Designing a minibinder against a GyrI-like protein from Tateyamaria

The site on this GyrI-like domain-containing protein from Tateyamaria poses a mixed chemical problem: greasy side chains, charged groups and loop backbone lie close together, and each calls for a different partner. All structures and binding outcomes here come from computation, with nothing measured.

Target sequence: MAEVVTLDALVLGGVRRRFPVVERLALIPSAFDALSVLQRRAGILVSGPETALYQIMGDDIEVTVGVPMDEMLPGFERFEIARARALWHRHRGPLAGLPQVYQMLHAEADAQGLTPTGIAREAYRIIAENDAHNVCDVYLDVE

Starting binder, 78 residues: MKKKITLLRDNSPEAKEVAKKLADAFDPDSAEPVEVELDYNGKPVIFTVPVELDSNGKLFGYAQKRNGYVLAIIELED

Predicted complex (target, then binder):
């Protein structure tokens, strides 16, 4: 069951990439790889959950991946994410289940008369070797 | 009940020692997550050990730096 929440403004340090939507499955992992390189070079233990923000932009998708960060470490680009409303669902288990979560969130938006903005977010609270322990907060931004 | 500890990112001897202390402090029945201050990488760090449900509905604890990354998963063994 999804519920509407208010998401406070957030500053991410990370990377942003823009890919053709039709190639997104092949290319999105490279954005996560780039973030991983930055974190290893900085020697940081993540200060908050790794977060992905996705925005459809016509035939492209813009992918922002980062961690909460007040002062940017070398190589991290600053992204200020505005306060927003979103439908929220906490997904437990394998990340292969995320497509079904988005299907449910869109159905819930329809049922509540909410208009998705075209922005989606994933906060990876726990990513473990045993994927039964995974916890990913999924947000569908709404007007 | 025995507790199984799985480290996630830092597998150093120091991380193992910290995770063991946090697992010993973990209380799956507590209404509030345990908070513990421990030395980690030469500095005092506050950890919490919230409880969570896995995808099978089984409770587990996860030891994290307060508002930070997850150091370890703590499973309850039968």
């Amino acid at each position: 069951m999804a519920e509407v929440v208010t998401l406070d403004a957030l500053v991410l340090g990370g990377v942003r990439r823009r890919f053709p939507v039709v190639e997104r499955l092949a290319l999105i992992p490279s954005a996560f790889d780039a973030l991983s390189v930055l974190q290893r070079r900085a020697g940081i233990l993540v200060s908050g959950p790794e977060t992905a923000l996705y925005q459809i932009m016509g035939d492209d998708i813009e992918v922002t991946v980062g961690v909460p960060m007040d002062e940017m470490l070398p190589g991290f680009e600053r992204f200020e994410i505005a306060r927003a409303r979103a439908l929220w669902h906490r997904h437990r288990g394998p990340l292969a289940g995320l497509p079904q979560v988005y299907q449910m969130l869109h159905a819930e938006a329809d049922a509540q008369g909410l208009t998705p903005t075209g922005i989606a977010r994933e906060a990876y609270r726990i990513i473990a070797e045993n994927d039964a322990h995974n916890v990913c907060d999924v947000y569908l931004d709404v007007e | 009940m025995k507790k199984k500890i799985t480290l996630l990112r830092d597998n150093s001897p120091e991380a193992k020692e910290v995770a063991k202390k946090l697992a010993d402090a973990f209380d799956p029945d507590s209404a509030e997550p345990v908070e513990v201050e421990l030395d980690y990488n030469g500095k005092p760090v506050i950890f919490t050990v919230p409880v969570e449900l896995d995808s099978n509905g089984k409770l587990f604890g996860y030891a994290q730096k307060r508002n930070g990354y997850v150091l370890a998963i703590i499973e309850l063994e039968d």

Every substitution is in the binder, and each variant is built on and compared with the best design so far.

1. Q: True or false: Glu52 to Arg with Tyr69 to Arg weakens predicted binding. A: True, greatly, and no reliable pose emerges. Strand residue Glu52 forms a salt bridge with target Arg92, while loop residue Tyr69 rests on target Leu45 and Val46. Facing one arginine with another plausibly causes repulsion, though either substitution could be responsible.

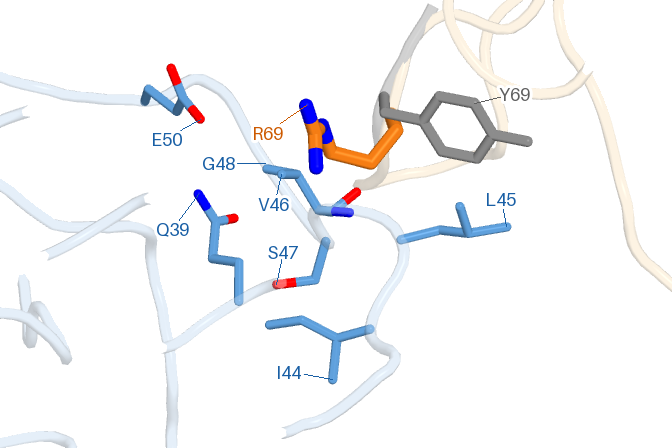
Tyr69 to Arg, overlaid on the earlier pose near target Leu45 and Val46, with old side chains gray, new ones orange and target residues blue. Dashes in these pictures mark polar contacts in a single prediction; only those that persist from model to model count as bonds in the text.

2. Q: How do Tyr40 to Trp and Asp54 to Phe affect the modelled bound state? A: It is strongly destabilised, leaving the binder's placement uncertain. The original strand residues touch target Leu45 and Ala132 respectively. Both replacements are larger and may not fit.

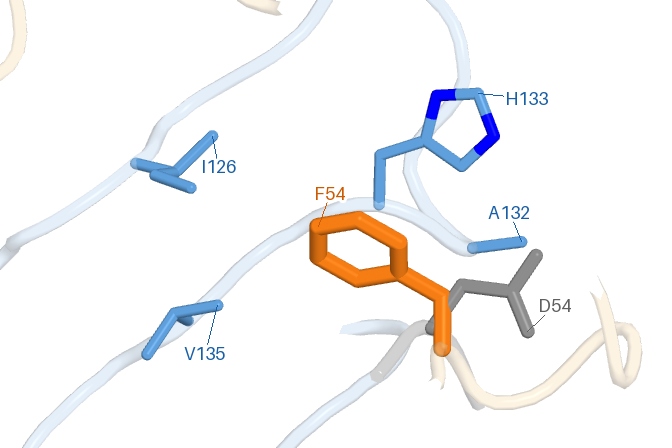
Asp54 to Phe beside target Ala132 and His133.

3. Q: Would Ser55 to Lys with Glu75 to Lys be predicted to bind less well? A: Yes, far less well, without a dependable pose. Loop residue Ser55 shares a backbone hydrogen bond with target Ala132, and strand residue Glu75 lies against target His133. Added positive charge may be unwelcome so near target Arg92.

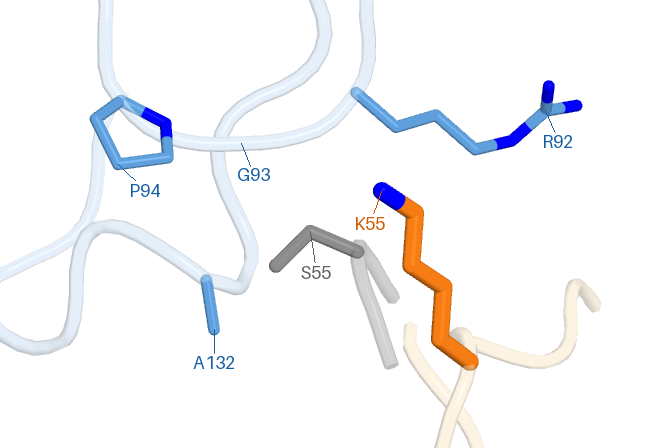
Ser55 to Lys, overlaid on the earlier pose near target Arg92 and Ala132.

4. Q: True or false: Lys65 to Arg with Asn67 to Ser weakens predicted binding. A: False, it strengthens, and both are kept. Strand position 65 makes no lasting contact either way. In the loop, Asn67 only grazes the target, whereas Ser67 hydrogen-bonds to the backbone of target Ser47. That bond may outweigh binder Tyr40 losing touch with target Leu45.

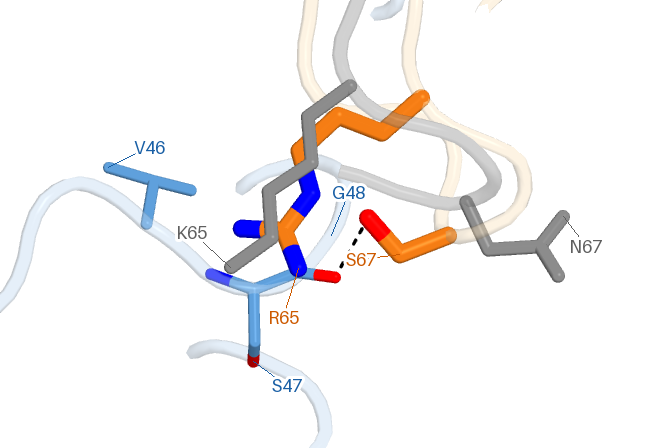
Asn67 to Ser and Lys65 to Arg near target Val46, Ser47 and Gly48.

5. Q: How do Phe60 to Met and Tyr62 to Phe affect the modelled bound state? A: It is greatly destabilised, with no trustworthy pose. Both original rings sit on one strand and cover target Ile126, with Phe60 also meeting target His133. Losing either the first ring or the second's hydroxyl could matter.

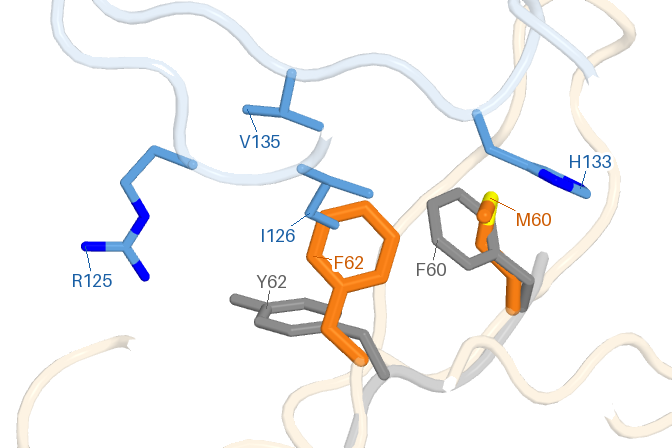
Tyr62 to Phe and Phe60 to Met, overlaid on the earlier pose near target Ile126 and His133.

6. Q: Would Arg65 to Leu with Tyr69 to Gly be predicted to bind less well? A: No, better, and both carry forward. Leu65 gives target Val46 a hydrophobic partner that Arg65 did not. Gly69 trades tyrosine's packing for a backbone hydrogen bond with target Ser47, while binder Ser67 loses its own. Glycine probably lets the two backbones approach.

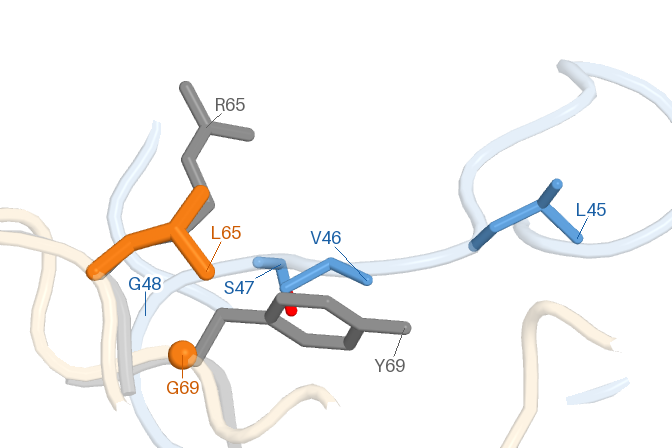
Tyr69 to Gly and Arg65 to Leu near target Val46 and Ser47.

7. Q: True or false: Asp10 to Ile with Gly68 to Asp weakens predicted binding. A: True, severely, and the pose becomes unreliable. Both sit in loops, Asp10 against target Leu45 and Gly68 skimming target Ser47 to Pro49. Replacing glycine may crowd or strain its loop, but that effect is not isolated.

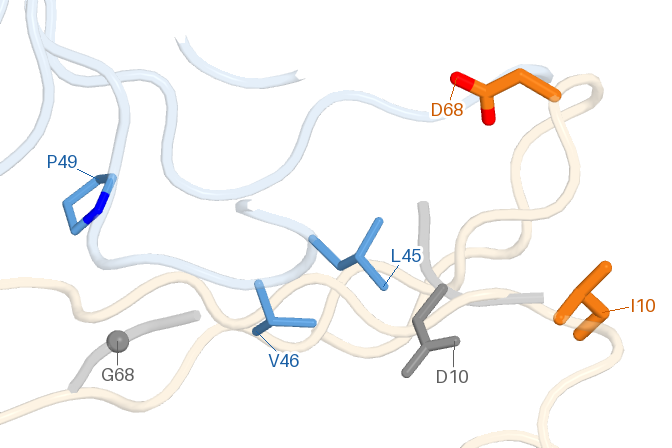
Gly68 to Asp and Asp10 to Ile, overlaid on the earlier pose near target Leu45 and Pro49.

8. Q: How do Asp54 to Ala and Ile73 to Val affect the modelled bound state? A: It is essentially unaltered, and neither is kept. Ala54 only brushes target Ala132, which Asp54 packs against, while Val73 preserves the contact with target His133. These strand positions seem to tolerate trimming.

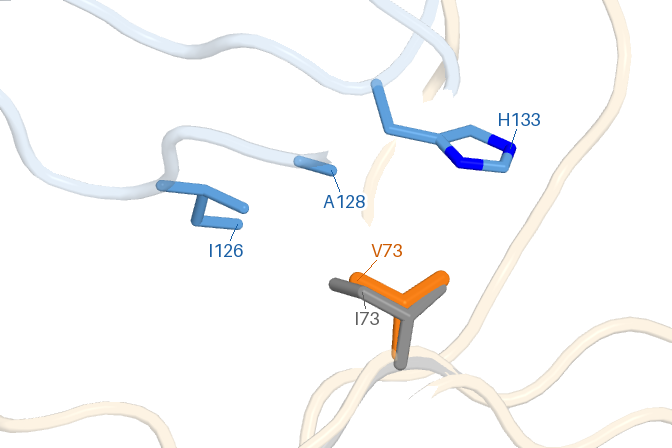
Ile73 to Val near target Ile126, Ala128 and His133.

9. Q: Would Arg9 to Lys with Asn11 to Lys be predicted to bind less well? A: No, better, so both stay. Like the arginine, loop residue Lys9 touches target Leu45 and hydrogen-bonds to the backbone of target Ile44. Lys11 forms a salt bridge with target Glu129 where Asn11 had no stable contact, and binder Glu52 gains one with target Arg90. Charge pairing is the likely benefit.

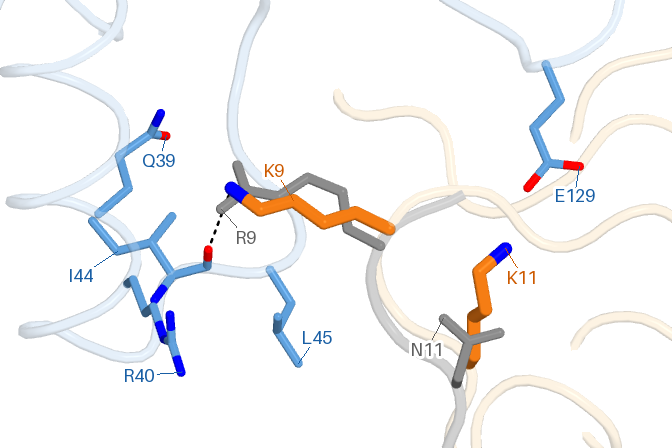
Arg9 to Lys and Asn11 to Lys near target Ile44, Leu45 and Glu129.

10. Q: True or false: Ser55 to Tyr with Val70 to Gln weakens predicted binding. A: True, by a wide margin, with no credible pose. Ser55 bonds to the backbone of target Ala132, and loop residue Val70 lightly touches target Val46, Arg125 and Ile126. Larger side chains may obstruct either close approach.

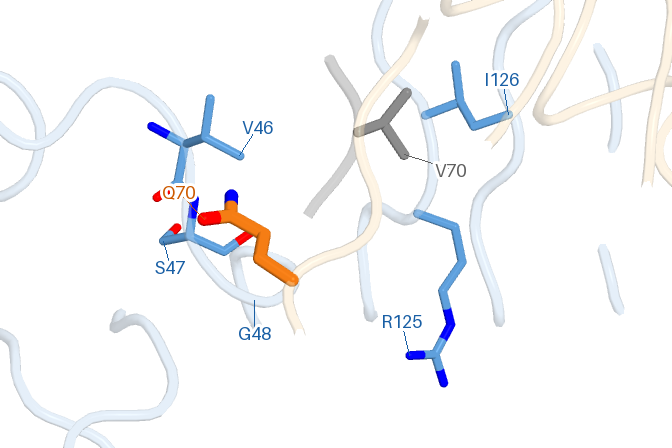
Val70 to Gln, overlaid on the earlier pose near target Val46, Arg125 and Ile126.

11. Q: How do Glu52 to Lys and Leu53 to Ile affect the modelled bound state? A: It is sharply destabilised, and no pose is convincing. Glu52 pairs with target Arg90 and Arg92, and the backbone of its strand neighbour Leu53 hydrogen-bonds to the latter. Charge reversal is again the likelier culprit.

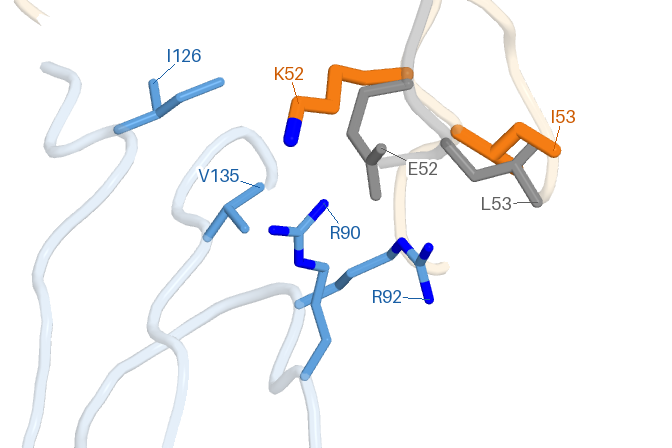
Glu52 to Lys and Leu53 to Ile, overlaid on the earlier pose near target Arg90 and Arg92.

12. Q: Would Val45 to Thr with Val51 to Ser be predicted to bind less well? A: No, better, and both are adopted. Neither strand position steadily touches the target before or after, and binder Glu75 loses a hydrogen bond to target His133. The contacts do not explain this gain.

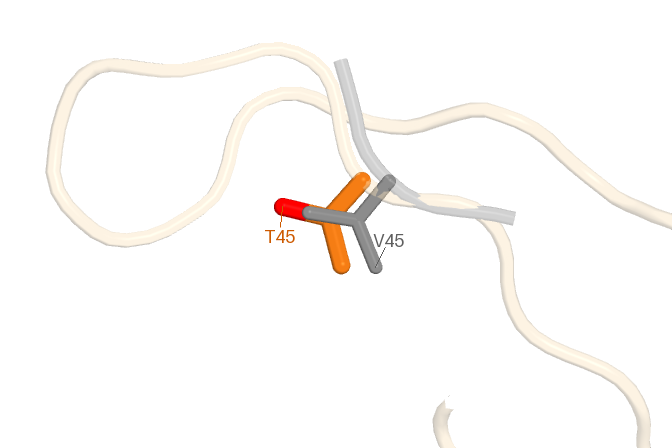
Val45 to Thr, with no target residue close enough to draw.

13. Q: True or false: Phe60 to Tyr with Val70 to Ile weakens predicted binding. A: True, greatly. Tyr60 keeps phenylalanine's packing and adds a hydrogen bond to the backbone of target His133, while Ile70 settles more firmly against target Ile126. These apparent gains leave the loss unexplained.

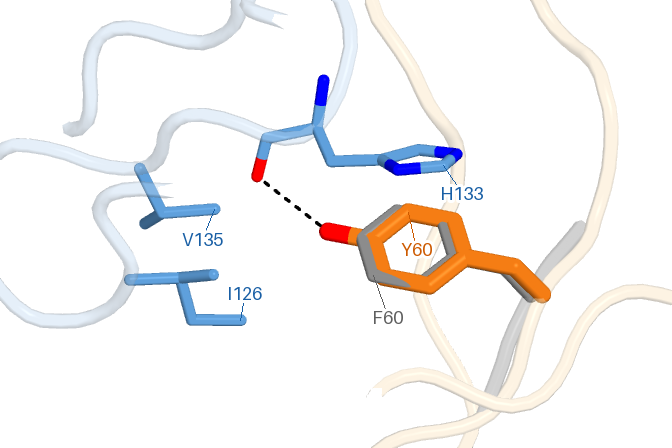
Phe60 to Tyr near target Ile126, His133 and Val135.

14. Q: How do Glu52 to Arg and Asp54 to Phe affect the modelled bound state? A: It is heavily destabilised, lacking any reliable pose. Arginine removes the acid that pairs with target Arg92, and phenylalanine adds bulk beside target Ala132. Repulsion and crowding could both contribute.

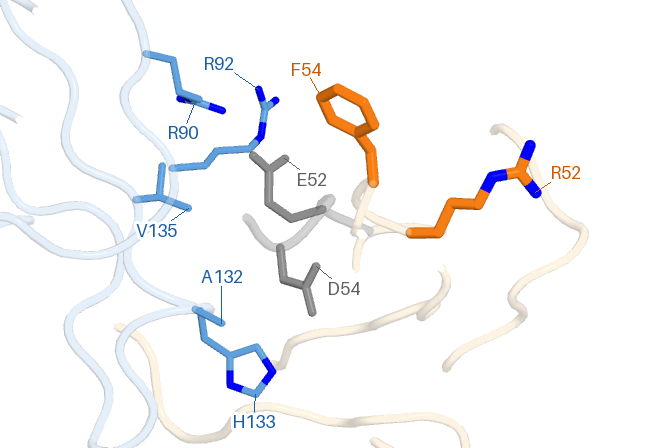
Glu52 to Arg and Asp54 to Phe, overlaid on the earlier pose near target Arg92 and Ala132.

15. Q: Would Leu8 to Glu with Leu65 to Ile be predicted to bind less well? A: Yes, far less well. Loop residue Glu8 still touches target Ala128 and adds a hydrogen bond to the backbone of target Glu129, but brings like charges together. Ile65 loses leucine's contact with target Val46. Either drawback may outweigh binder Ile73 newly reaching target Ala128.

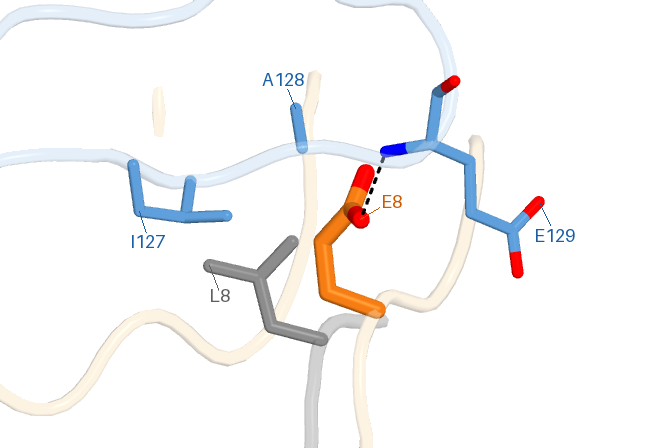
Leu8 to Glu near target Ala128 and Glu129.

16. Q: True or false: Asn56 to Ser with Gly69 to Arg weakens predicted binding. A: True, it weakens. Loop residue Ser56 loses asparagine's faint contact with target Ala132. Arg69 lies against target Val46 and Ser47 and bonds to the backbone of target Gly48, while binder Tyr40 also reaches target Val46. These may not repay losing glycine's backbone bond to target Ser47.

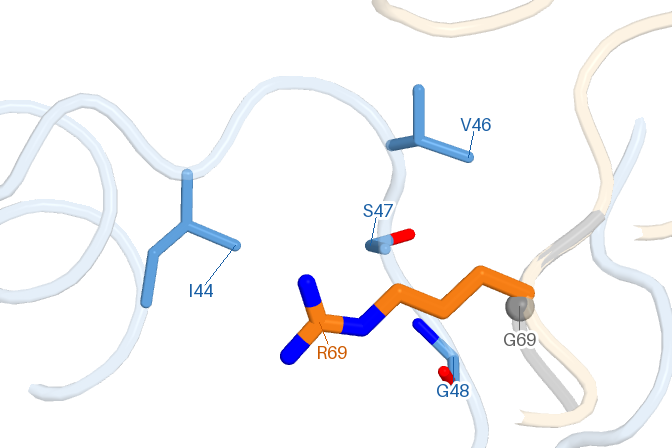
Gly69 to Arg near target Val46, Ser47 and Gly48.

17. Q: How do Phe60 to Val and Ser67 to Glu affect the modelled bound state? A: It is greatly destabilised. Val60 leaves target Ile126 and scarcely reaches target His133, and Glu67 loses serine's light contacts. Binder Lys9 and Asp54 gain hydrogen bonds, but binder Glu52 loses target Val135 and binder Leu53 loses target Arg92. Removing the ring may unseat this region.

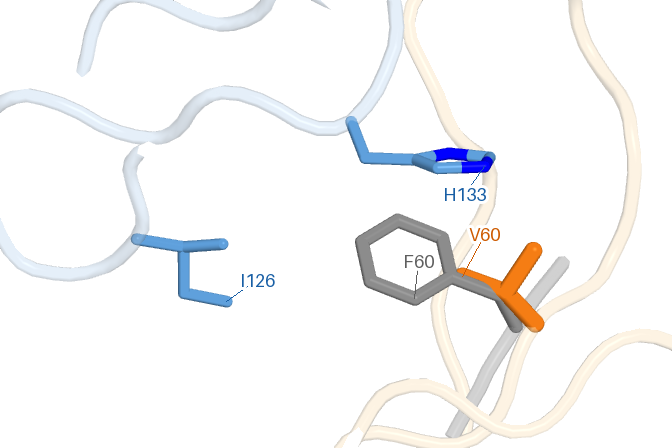
Phe60 to Val near target Ile126 and His133.

The best design overall is variant 12, which has a confidently modelled interface and is predicted to bind far better than the start: MKKKITLLKDKSPEAKEVAKKLADAFDPDSAEPVEVELDYNGKPTIFTVPSELDSNGKLFGYAQLRSGGVLAIIELED

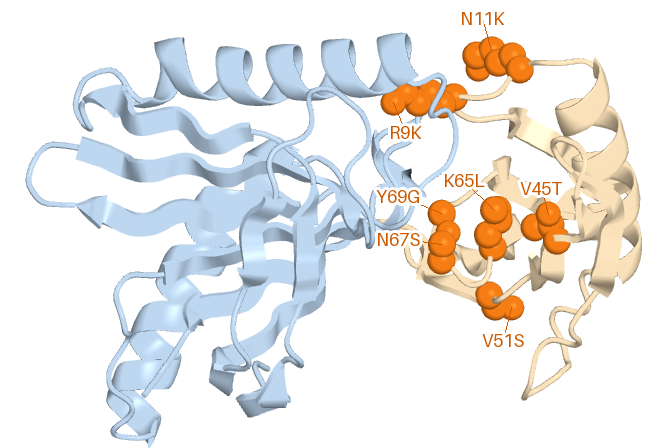
The final complex, with the target pale blue, the binder pale orange and side chains that differ from the start as orange spheres.

Because substitutions come in pairs, preferences at single positions are inferences. The predictions favor an acid at binder position 52 facing target Arg92, with binder Leu53 and Ser55 offering backbone hydrogen bonds to target Arg92 and Ala132. They favor binder Phe60 and Tyr62 over target Ile126, with the phenylalanine also meeting target His133. Along the target's loops, they favor binder Leu65 against target Val46, Gly69 against target Ser47, Leu8 against target Ala128 and Lys11 opposite target Glu129.

The predictions disfavor variants with a positive charge at binder position 52, added bulk at 54, 55, 68 or 70, arginine at 69, or a replacement for Phe60. Extra contacts alone do not ensure better predicted binding.